Designing a minibinder against leukocyte-associated immunoglobulin-like receptor 2

The target is leukocyte-associated immunoglobulin-like receptor 2, a soluble collagen-binding protein, from catarrhine primates.

Target sequence: MSPHLTALLGLVLCLAQTIHTQEGALPRPSISAEPGTVISPGSHVTFMCRGPVGVQTFRLEREDRAKYKDSYNVFRLGPSESEARFHIDSVSEGNAGLYRCLYYKPPGWSEHSDFLELLVKESSGGPDSPDTEPGSSAGTVPGTEASGFDAP

The site spans a leucine-rich N-terminal helix and a patch of strands and loops bearing polar and aromatic side chains. The binder has 91 residues and meets it with two helices.

Starting design: DEEIEMLIFKIVRVNLRKQISQNQQHYNGVKRRREELEEEGEDDEEQRRQIEYQLEQNQRQQQRLQLQLFLFYLVVFFYFLEEEEEEEEEQ

Predicted structure:
Amino acid sequence: MSPHLTALLGLVLCLAQTIHTQEGALPRPSISAEPGTVISPGSHVTFMCRGPVGVQTFRLEREDRAKYKDSYNVFRLGPSESEARFHIDSVSEGNAGLYRCLYYKPPGWSEHSDFLELLVKESSGGPDSPDTEPGSSAGTVPGTEASGFDAP
Amino acid sequence: DEEIEMLIFKIVRVNLRKQISQNQQHYNGVKRRREELEEEGEDDEEQRRQIEYQLEQNQRQQQRLQLQLFLFYLVVFFYFLEEEEEEEEEQ
Repeated sequence: MSPHLTALLGLVLCLAQTIHTQEGALPRPSISAEPGTVISPGSHVTFMCRGPVGVQTFRLEREDRAKYKDSYNVFRLGPSESEARFHIDSVSEGNAGLYRCLYYKPPGWSEHSDFLELLVKESSGGPDSPDTEPGSSAGTVPGTEASGFDAP
Repeated sequence: DEEIEMLIFKIVRVNLRKQISQNQQHYNGVKRRREELEEEGEDDEEQRRQIEYQLEQNQRQQQRLQLQLFLFYLVVFFYFLEEEEEEEEEQ
């Protein structure tokens, strides 16, 4: 076997190892919400997706609607963490559901986070609350619409 | 061992093509975001700077990955060419 062929095989093995190591450097992100995961209609909620430094894009997804929102505003939290924030200014019952996130860090996308369930509940009254159907106070938001889930 | 070598070639090829595809898809998304900001009336210079930086990084990364794939195919080509020459000499 020629020395040139041996050297070339060594190069290919090095490239394969380098590629394999890069893919293993995408730790799973985490998701959380403020002020919590149970929100009154008309109140606000902020989702936070956290990952490693070097993230270019965070993506928030809903399981039940095949919609997502990307954030390119990535904030560094420390030497090894970064985050993005996704705001909903006035929550409605349509916002309830399962959310998860992932991120893009060159050269690829991470795995998805665990799901986080957003529950929308009135602050008073139990299951016997008046069944005010569609449209109850949904339009009382101070003019800002927080619907970022229109992407394809 | 030829079986191990072929497996390594397949792994490298698949991983490089995956990275090229994902980087291109992400680049197109960032480019689309830039166009959206221009239509909305730019008002945040820092956000624009971050987007331009990401586009440049992604372009450089795409070029590097394409070069790596090209060099990989050259190595594979010369490996099989040398193997053919050795068989002819043994006859």

All structures and binding outcomes here are computed rather than measured. Each step makes replacements in the best design so far and is judged against it.

1. The binder's Phe9 goes to Leu, His26 to Gly and Gln54 to Glu. Phe9 rests on target Val12. His26 hydrogen-bonds to target Gln56 and Thr57 and packs against Tyr104 and Trp109, while Gln54 bonds to the Gln56 backbone. The prediction: a much worse binder. No reliable pose emerges. Losing the well-connected histidine ring is a plausible cause, though the three replacements cannot be separated.

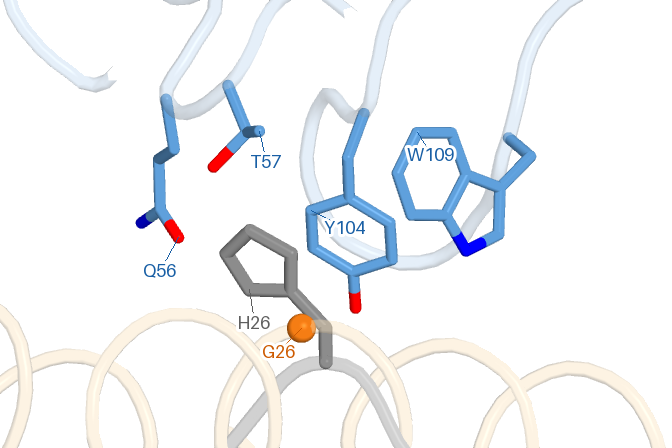
His26 to Gly, overlaid on the earlier pose near target Gln56, Thr57, Tyr104 and Trp109, with the old side chain gray, the new residue orange and the target blue. Throughout, dashed lines are the polar contacts of just the one model drawn; only those that persist from model to model count as bonds in the text.

2. The binder's Gln22, which packs on target Trp109 and hydrogen-bonds to its backbone, goes to Phe, and Val30, against target Tyr72, goes to Ala. The predicted interaction suffers greatly, and the binder's placement becomes uncertain. Phenylalanine cannot make that hydrogen bond and alanine offers the tyrosine less surface, so either may contribute.

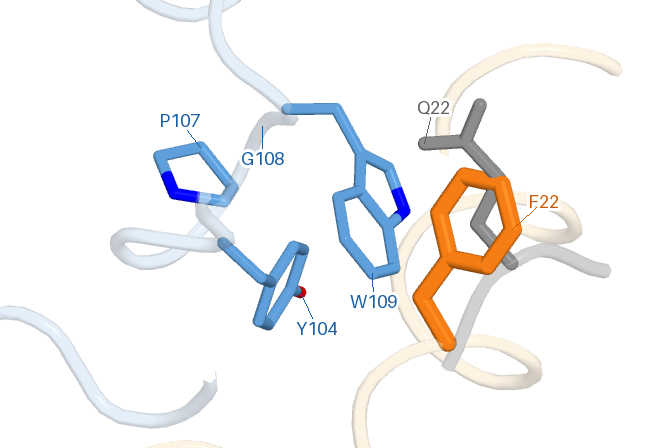
Gln22 to Phe, with target Tyr104, Pro107, Gly108 and Trp109.

3. The binder's Asn23, hydrogen-bonded to target Tyr104, goes to Asp. In the model, this mutant looks like a setback, with no dependable pose. Aspartate is nearly the same shape, so the likely problem is its negative charge or the loss of the amide's hydrogen-bond donor.

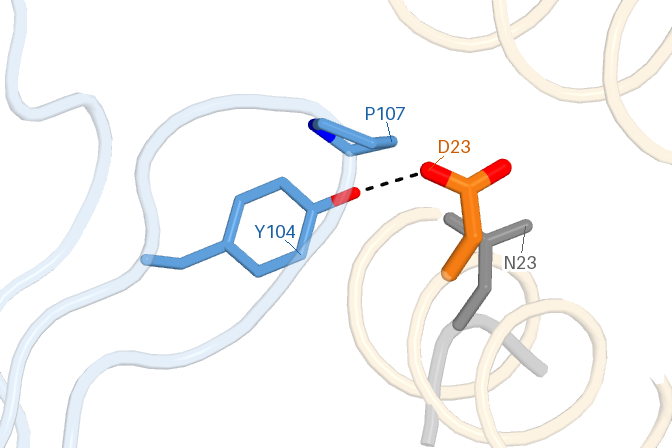
Asn23 to Asp, with target Tyr104 and Pro107.

4. The binder's Ile4, which has no lasting contact with the target, goes to Ala. The prediction: a better binder, and the replacement is kept. Ala4 makes no steady contact either. Elsewhere, the binder's Gly29 backbone bonds to target Tyr72, Glu86 bonds to Ser2 and Tyr79 packs on Leu8, while Gln54 loses its bond to the Gln56 backbone. The effect seems indirect, perhaps through alanine's preference for helices.

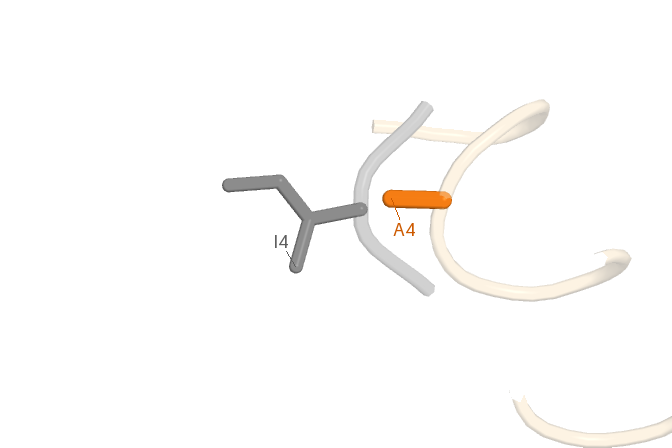
Ile4 to Ala, with no target residue near enough to draw.

5. The binder's Ile8 goes to Ala, His26 to Asn and Asn58 to Phe. Ile8 packs on target Leu13, His26 sits among target Gln56, Thr57, Tyr104 and Trp109, and Asn58 hydrogen-bonds to Gln56. The computed interaction suffers badly, leaving no trustworthy pose. The variant gives up hydrophobic bulk, a ring and a polar partner at once, and any of these could matter.

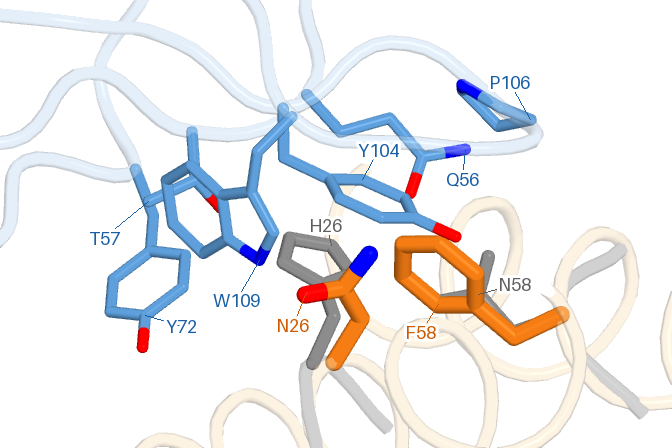
His26 to Asn and Asn58 to Phe, overlaid on the earlier pose near target Gln56, Thr57, Tyr104 and Trp109.

6. The binder's Val75, against target Leu8, goes to Phe, and Glu86, which hydrogen-bonds to target Ser2 and touches Leu5, goes to Leu. The mutant looks weaker in the prediction. Phe75 reaches target Leu8, Leu11 and Val12, but Leu86 loses hold of the target. Despite new contacts from the binder's Gln54 and Gln61, its Ile8, Val12 and Tyr79 each lose one on the target helix. The larger ring may displace that helix, or the lost bonds to Ser2 may outweigh the added packing.

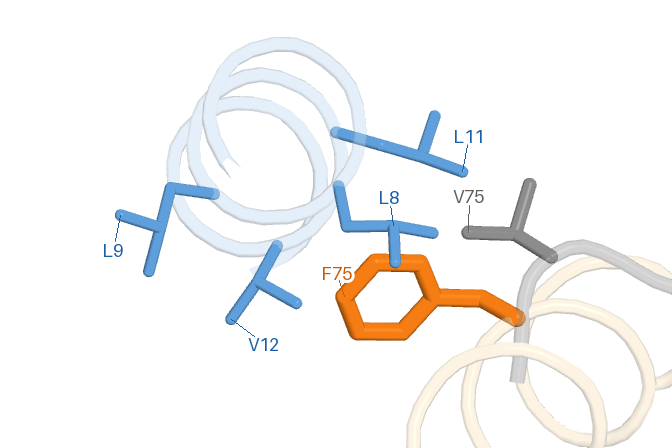
Val75 to Phe, with target Leu8, Leu9, Leu11 and Val12.

7. The binder's Asn58, bonded to target Gln56, goes to Phe, and Glu82, which bonds to target His4 and packs on Leu5, goes to Trp. The prediction: a far worse binder, without a settled pose. Both replacements put large rings where smaller polar groups made hydrogen bonds. Phe58 also appears in step 5, which makes it suspect, but it is never tested alone.

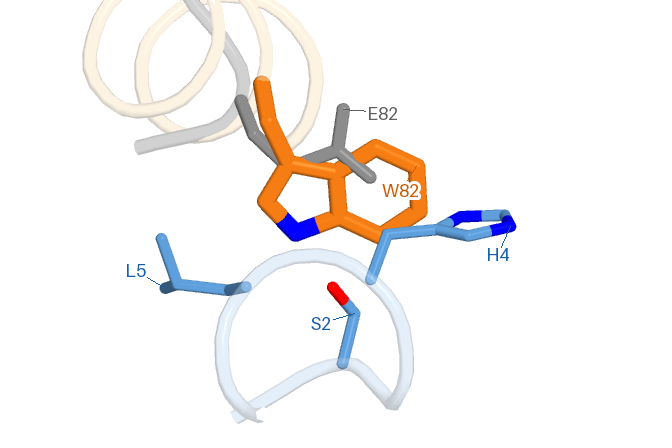
Glu82 to Trp, overlaid on the earlier pose near target Ser2, His4 and Leu5.

8. The binder's Val30 goes to Ile, Gln54 to Asn and Glu86 to Asp. They contact target Tyr72, Gln56, and Ser2 with Leu5, respectively. The modelled interaction suffers, and no convincing pose is found. Each replacement adds or removes just one carbon, which suggests that fit or reach matters at one or more of these positions.

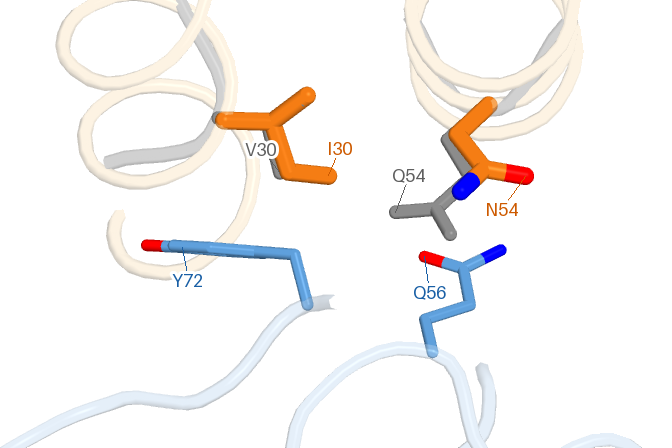
Gln54 to Asn and Val30 to Ile, overlaid on the earlier pose near target Gln56 and Tyr72.

9. The binder's Arg33, lying against target Tyr72, goes to Met. This mutant looks like a loss in predicted binding. Met33 still packs on the tyrosine, but the binder's Tyr79 trades target Leu8 for Met1, and its Gln19 loses a bond to target Gln22. Arginine's positive charge may suit the aromatic ring and nearby target Asp70, although the contacts do not establish this.

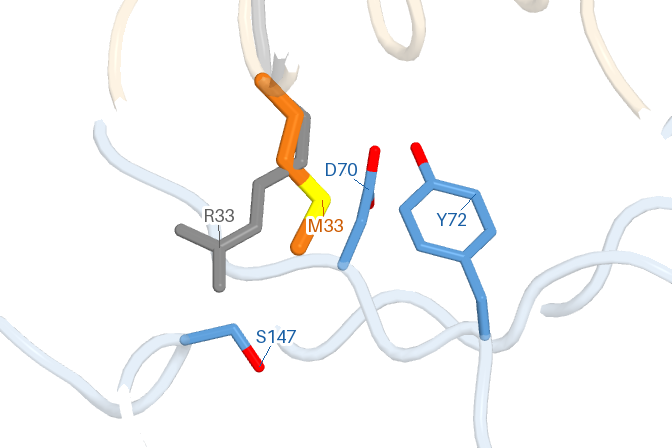
Arg33 to Met, with the old binder overlaid on the new pose near target Asp70 and Tyr72.

10. The binder's Gln22, which packs on target Gly108 and Trp109 and bonds to the latter's backbone, goes to Trp. The prediction: a much poorer binder, with no reliable pose. This replacement stands alone, so it supports the suspicion from step 2 that the target loop needs a slender hydrogen-bonding partner here.

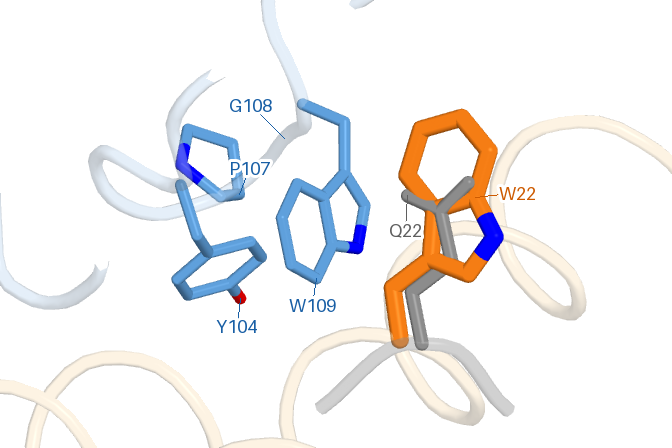
Gln22 to Trp, with target Tyr104, Pro107, Gly108 and Trp109.

11. The binder's Gly29, whose backbone bonds to target Tyr72, goes to Arg, and Gln47, without steady target contact, goes to Glu. The predicted interaction suffers, and the pose is unresolved. An arginine near target Arg59 could be repelled, but Glu47 may also contribute.

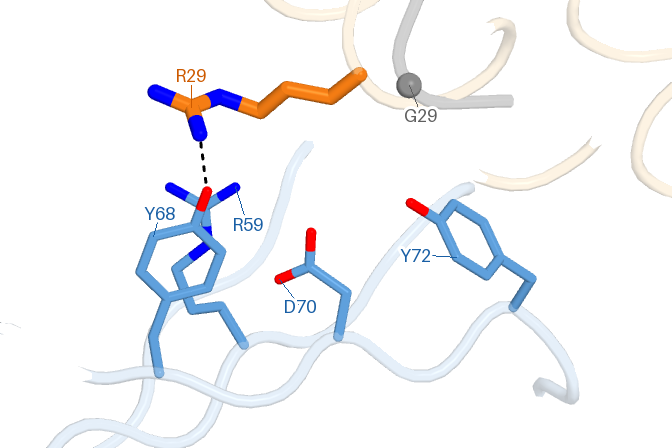
Gly29 to Arg, with target Arg59, Tyr68, Asp70 and Tyr72.

12. The binder's Gln22 goes to Ile and His26 to Phe. The first bonds to the backbone of target Trp109, the second to target Gln56 and Thr57. By computation, the mutant looks like a major setback and cannot be placed with confidence. Neither new side chain can hydrogen-bond, so hydrophobic bulk appears a poor substitute for this polar pair.

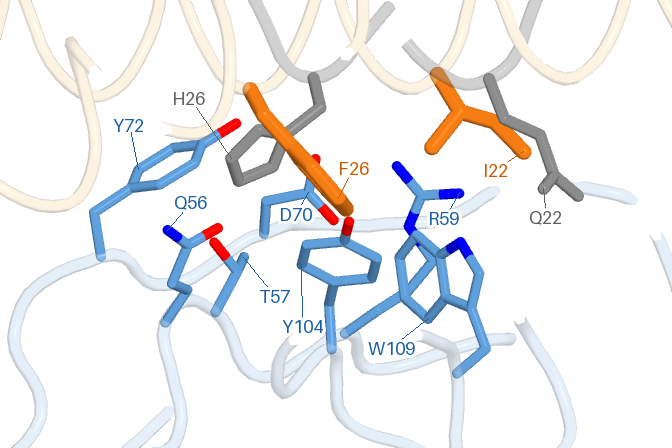
His26 to Phe and Gln22 to Ile, with target Gln56, Thr57, Tyr104 and Trp109.

13. The binder's Arg33 goes to Gln, Phe72 to Leu and Glu82 to Ser. Arg33 touches target Tyr72, Phe72 covers target Val12 and Leu15, and Glu82 meets target His4 and Leu5. The prediction: a far worse binder, lacking a credible pose. All three side chains shrink, probably thinning contact in several places.

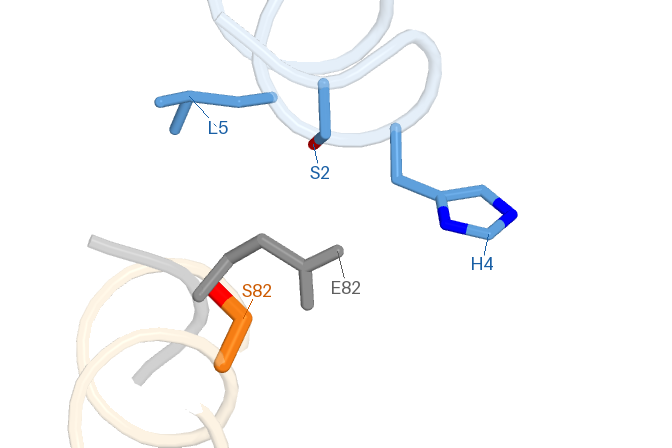
Glu82 to Ser, overlaid on the earlier pose near target Ser2, His4 and Leu5.

14. The binder's Gln19, which bonds to target Gln22 and packs on Pro107, goes to Val, and Gly29, backbone-bonded to target Tyr72, goes to Phe. The modelled interaction suffers severely, and no firm pose results. Valine may be too short to reach the proline, or the rigid ring too bulky for position 29.

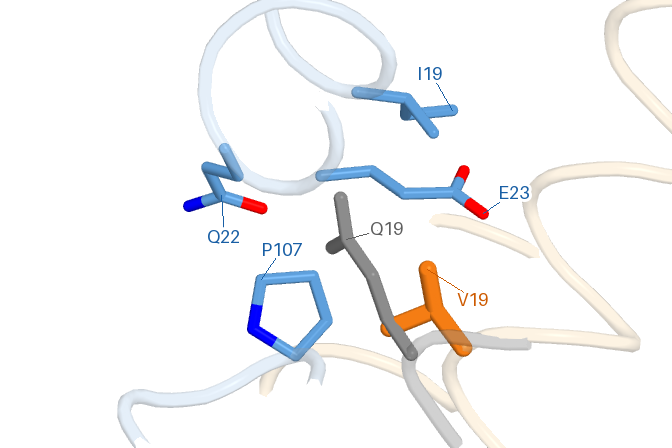
Gln19 to Val, with target Ile19, Gln22, Glu23 and Pro107.

15. The binder's Gln19 goes to Met and Gly29 to Met, starting from the same contacts with target Gln22, Pro107 and Tyr72. The mutant looks like an improvement in predicted binding, and both replacements are kept. Met19 packs on target Ile19 and Pro107, Met29 reaches target Trp109, and the binder's Gln61 now touches Pro107. Flexible nonpolar chains plausibly repay the two lost hydrogen bonds with packing, though their shares are unknown.

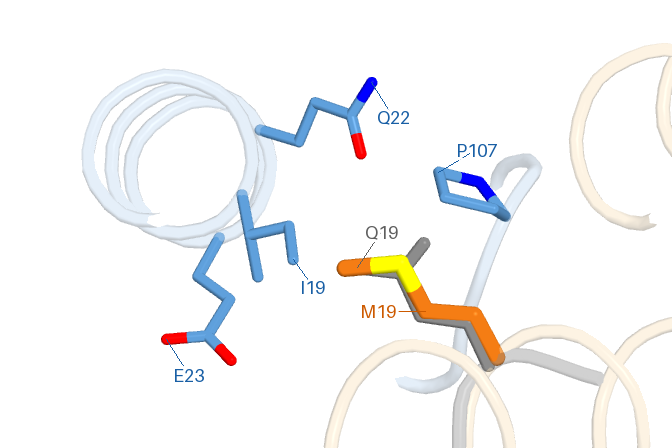
Gln19 to Met, with target Ile19, Gln22, Glu23 and Pro107.

16. The binder's Met29 goes to Ile, Gln54 to Ile and Gln57 to Glu. Met29 rests on target Trp109, Gln54 packs on target Gln56, and Gln57 only grazes it. The prediction: a better binder, so all three carry forward. Ile29 lightly brushes target Arg59, Asp70, Tyr72 and Trp109, while Ile54 and Glu57 contact Gln56 much as their predecessors did. The binder's Gln25 gains a bond to Trp109, and His26 loses its bond to Gln56. These shifts do not clearly explain the gain.

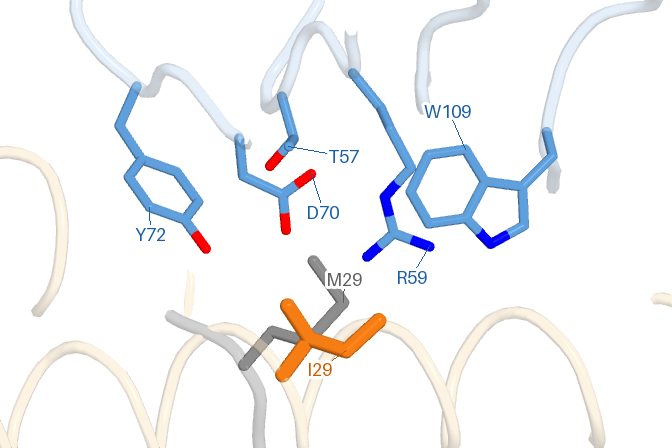
Met29 to Ile, with target Thr57, Arg59, Asp70, Tyr72 and Trp109.

17. The binder's Gln61, against target Pro107, goes to Met, and Phe78, which skims target Leu8, goes to Leu. The predicted interaction benefits, and both are retained. Met61 covers target Pro106 as well as Pro107, while Leu78 remains marginal. Methionine's fit against the nonpolar proline rings is a likely reason, although it is not tested alone.

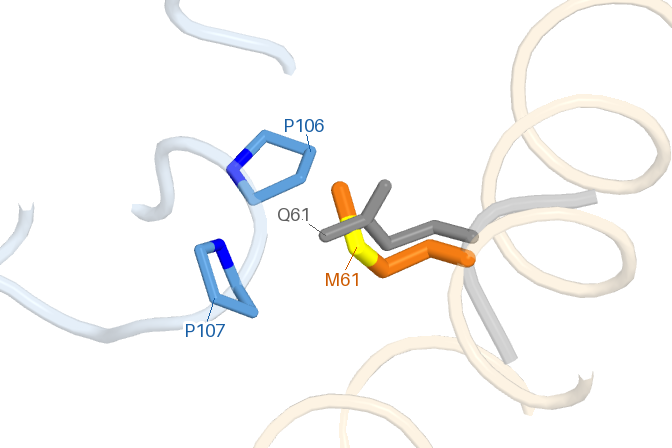
Gln61 to Met, with target Pro106 and Pro107.

18. The binder's Met19 goes to Glu, Asn23 to Tyr and Asn58 to Gln. Met19 packs on target Ile19, Gln22 and Pro107, and the asparagines bond to target Tyr104 and Gln56, respectively. In the model, the mutant looks far weaker and has no dependable pose. A charge now faces a largely nonpolar patch, and both longer side chains may overshoot their partners.

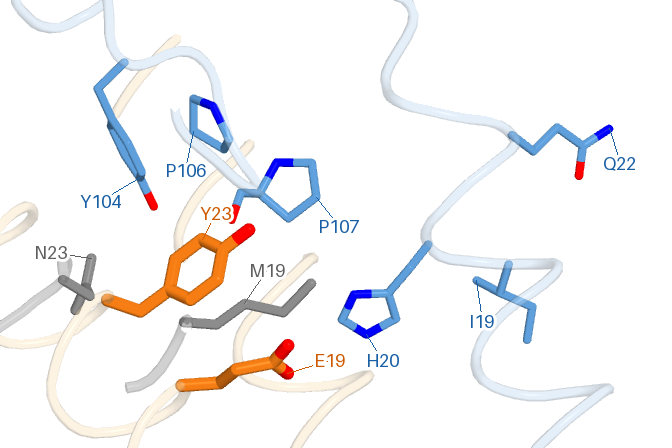
Met19 to Glu and Asn23 to Tyr, with target Ile19, Gln22, Tyr104, Pro106 and Pro107.

The best design overall comes from step 17 and carries Ala4, Met19, Ile29, Ile54, Glu57, Met61 and Leu78. It is predicted to bind far better than the starting design, with a confidently modelled interface.

Final design: DEEAEMLIFKIVRVNLRKMISQNQQHYNIVKRRREELEEEGEDDEEQRRQIEYILEENQRMQQRLQLQLFLFYLVVFLYFLEEEEEEEEEQ

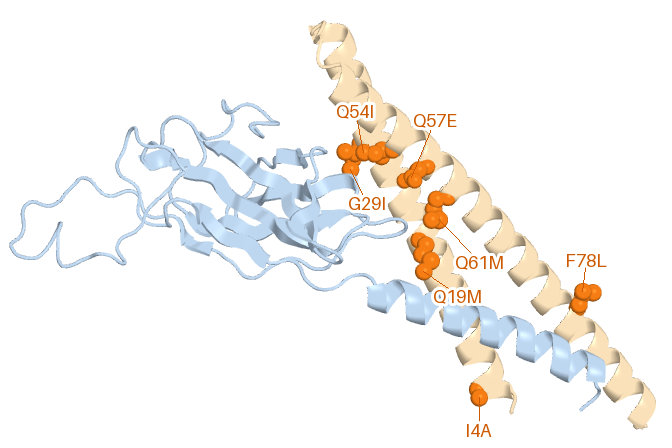
The final complex, with the target pale blue, the binder pale orange and the side chains that differ from the start as orange spheres.

Along the target's N-terminal helix, the predictions favor a hydrophobic face made of the binder's Ile8, Phe9, Val12, Leu16, Phe72, Val75 and Tyr79, with Glu82 and Glu86 meeting the helix's start. Beside target Pro106 and Pro107, they favor long, flexible nonpolar side chains, with methionine at binder positions 19 and 61.

On the strand-and-loop patch, they favor well-matched polar groups: the binder's Gln22 and Gln25 for target Trp109, Asn23 for Tyr104, His26 for Thr57, and Glu57 and Asn58 for Gln56. Around target Tyr72, they favor the binder's Val30, Arg33 and Ile54, with a medium-sized nonpolar residue at 29.

The clearest things to avoid, each tested alone, are tryptophan at binder position 22, aspartate at 23 and methionine at 33. Grouped replacements also argue, less directly, against removing His26, shortening the glutamates at 82 and 86, or placing large rings at 29, 58 and 82.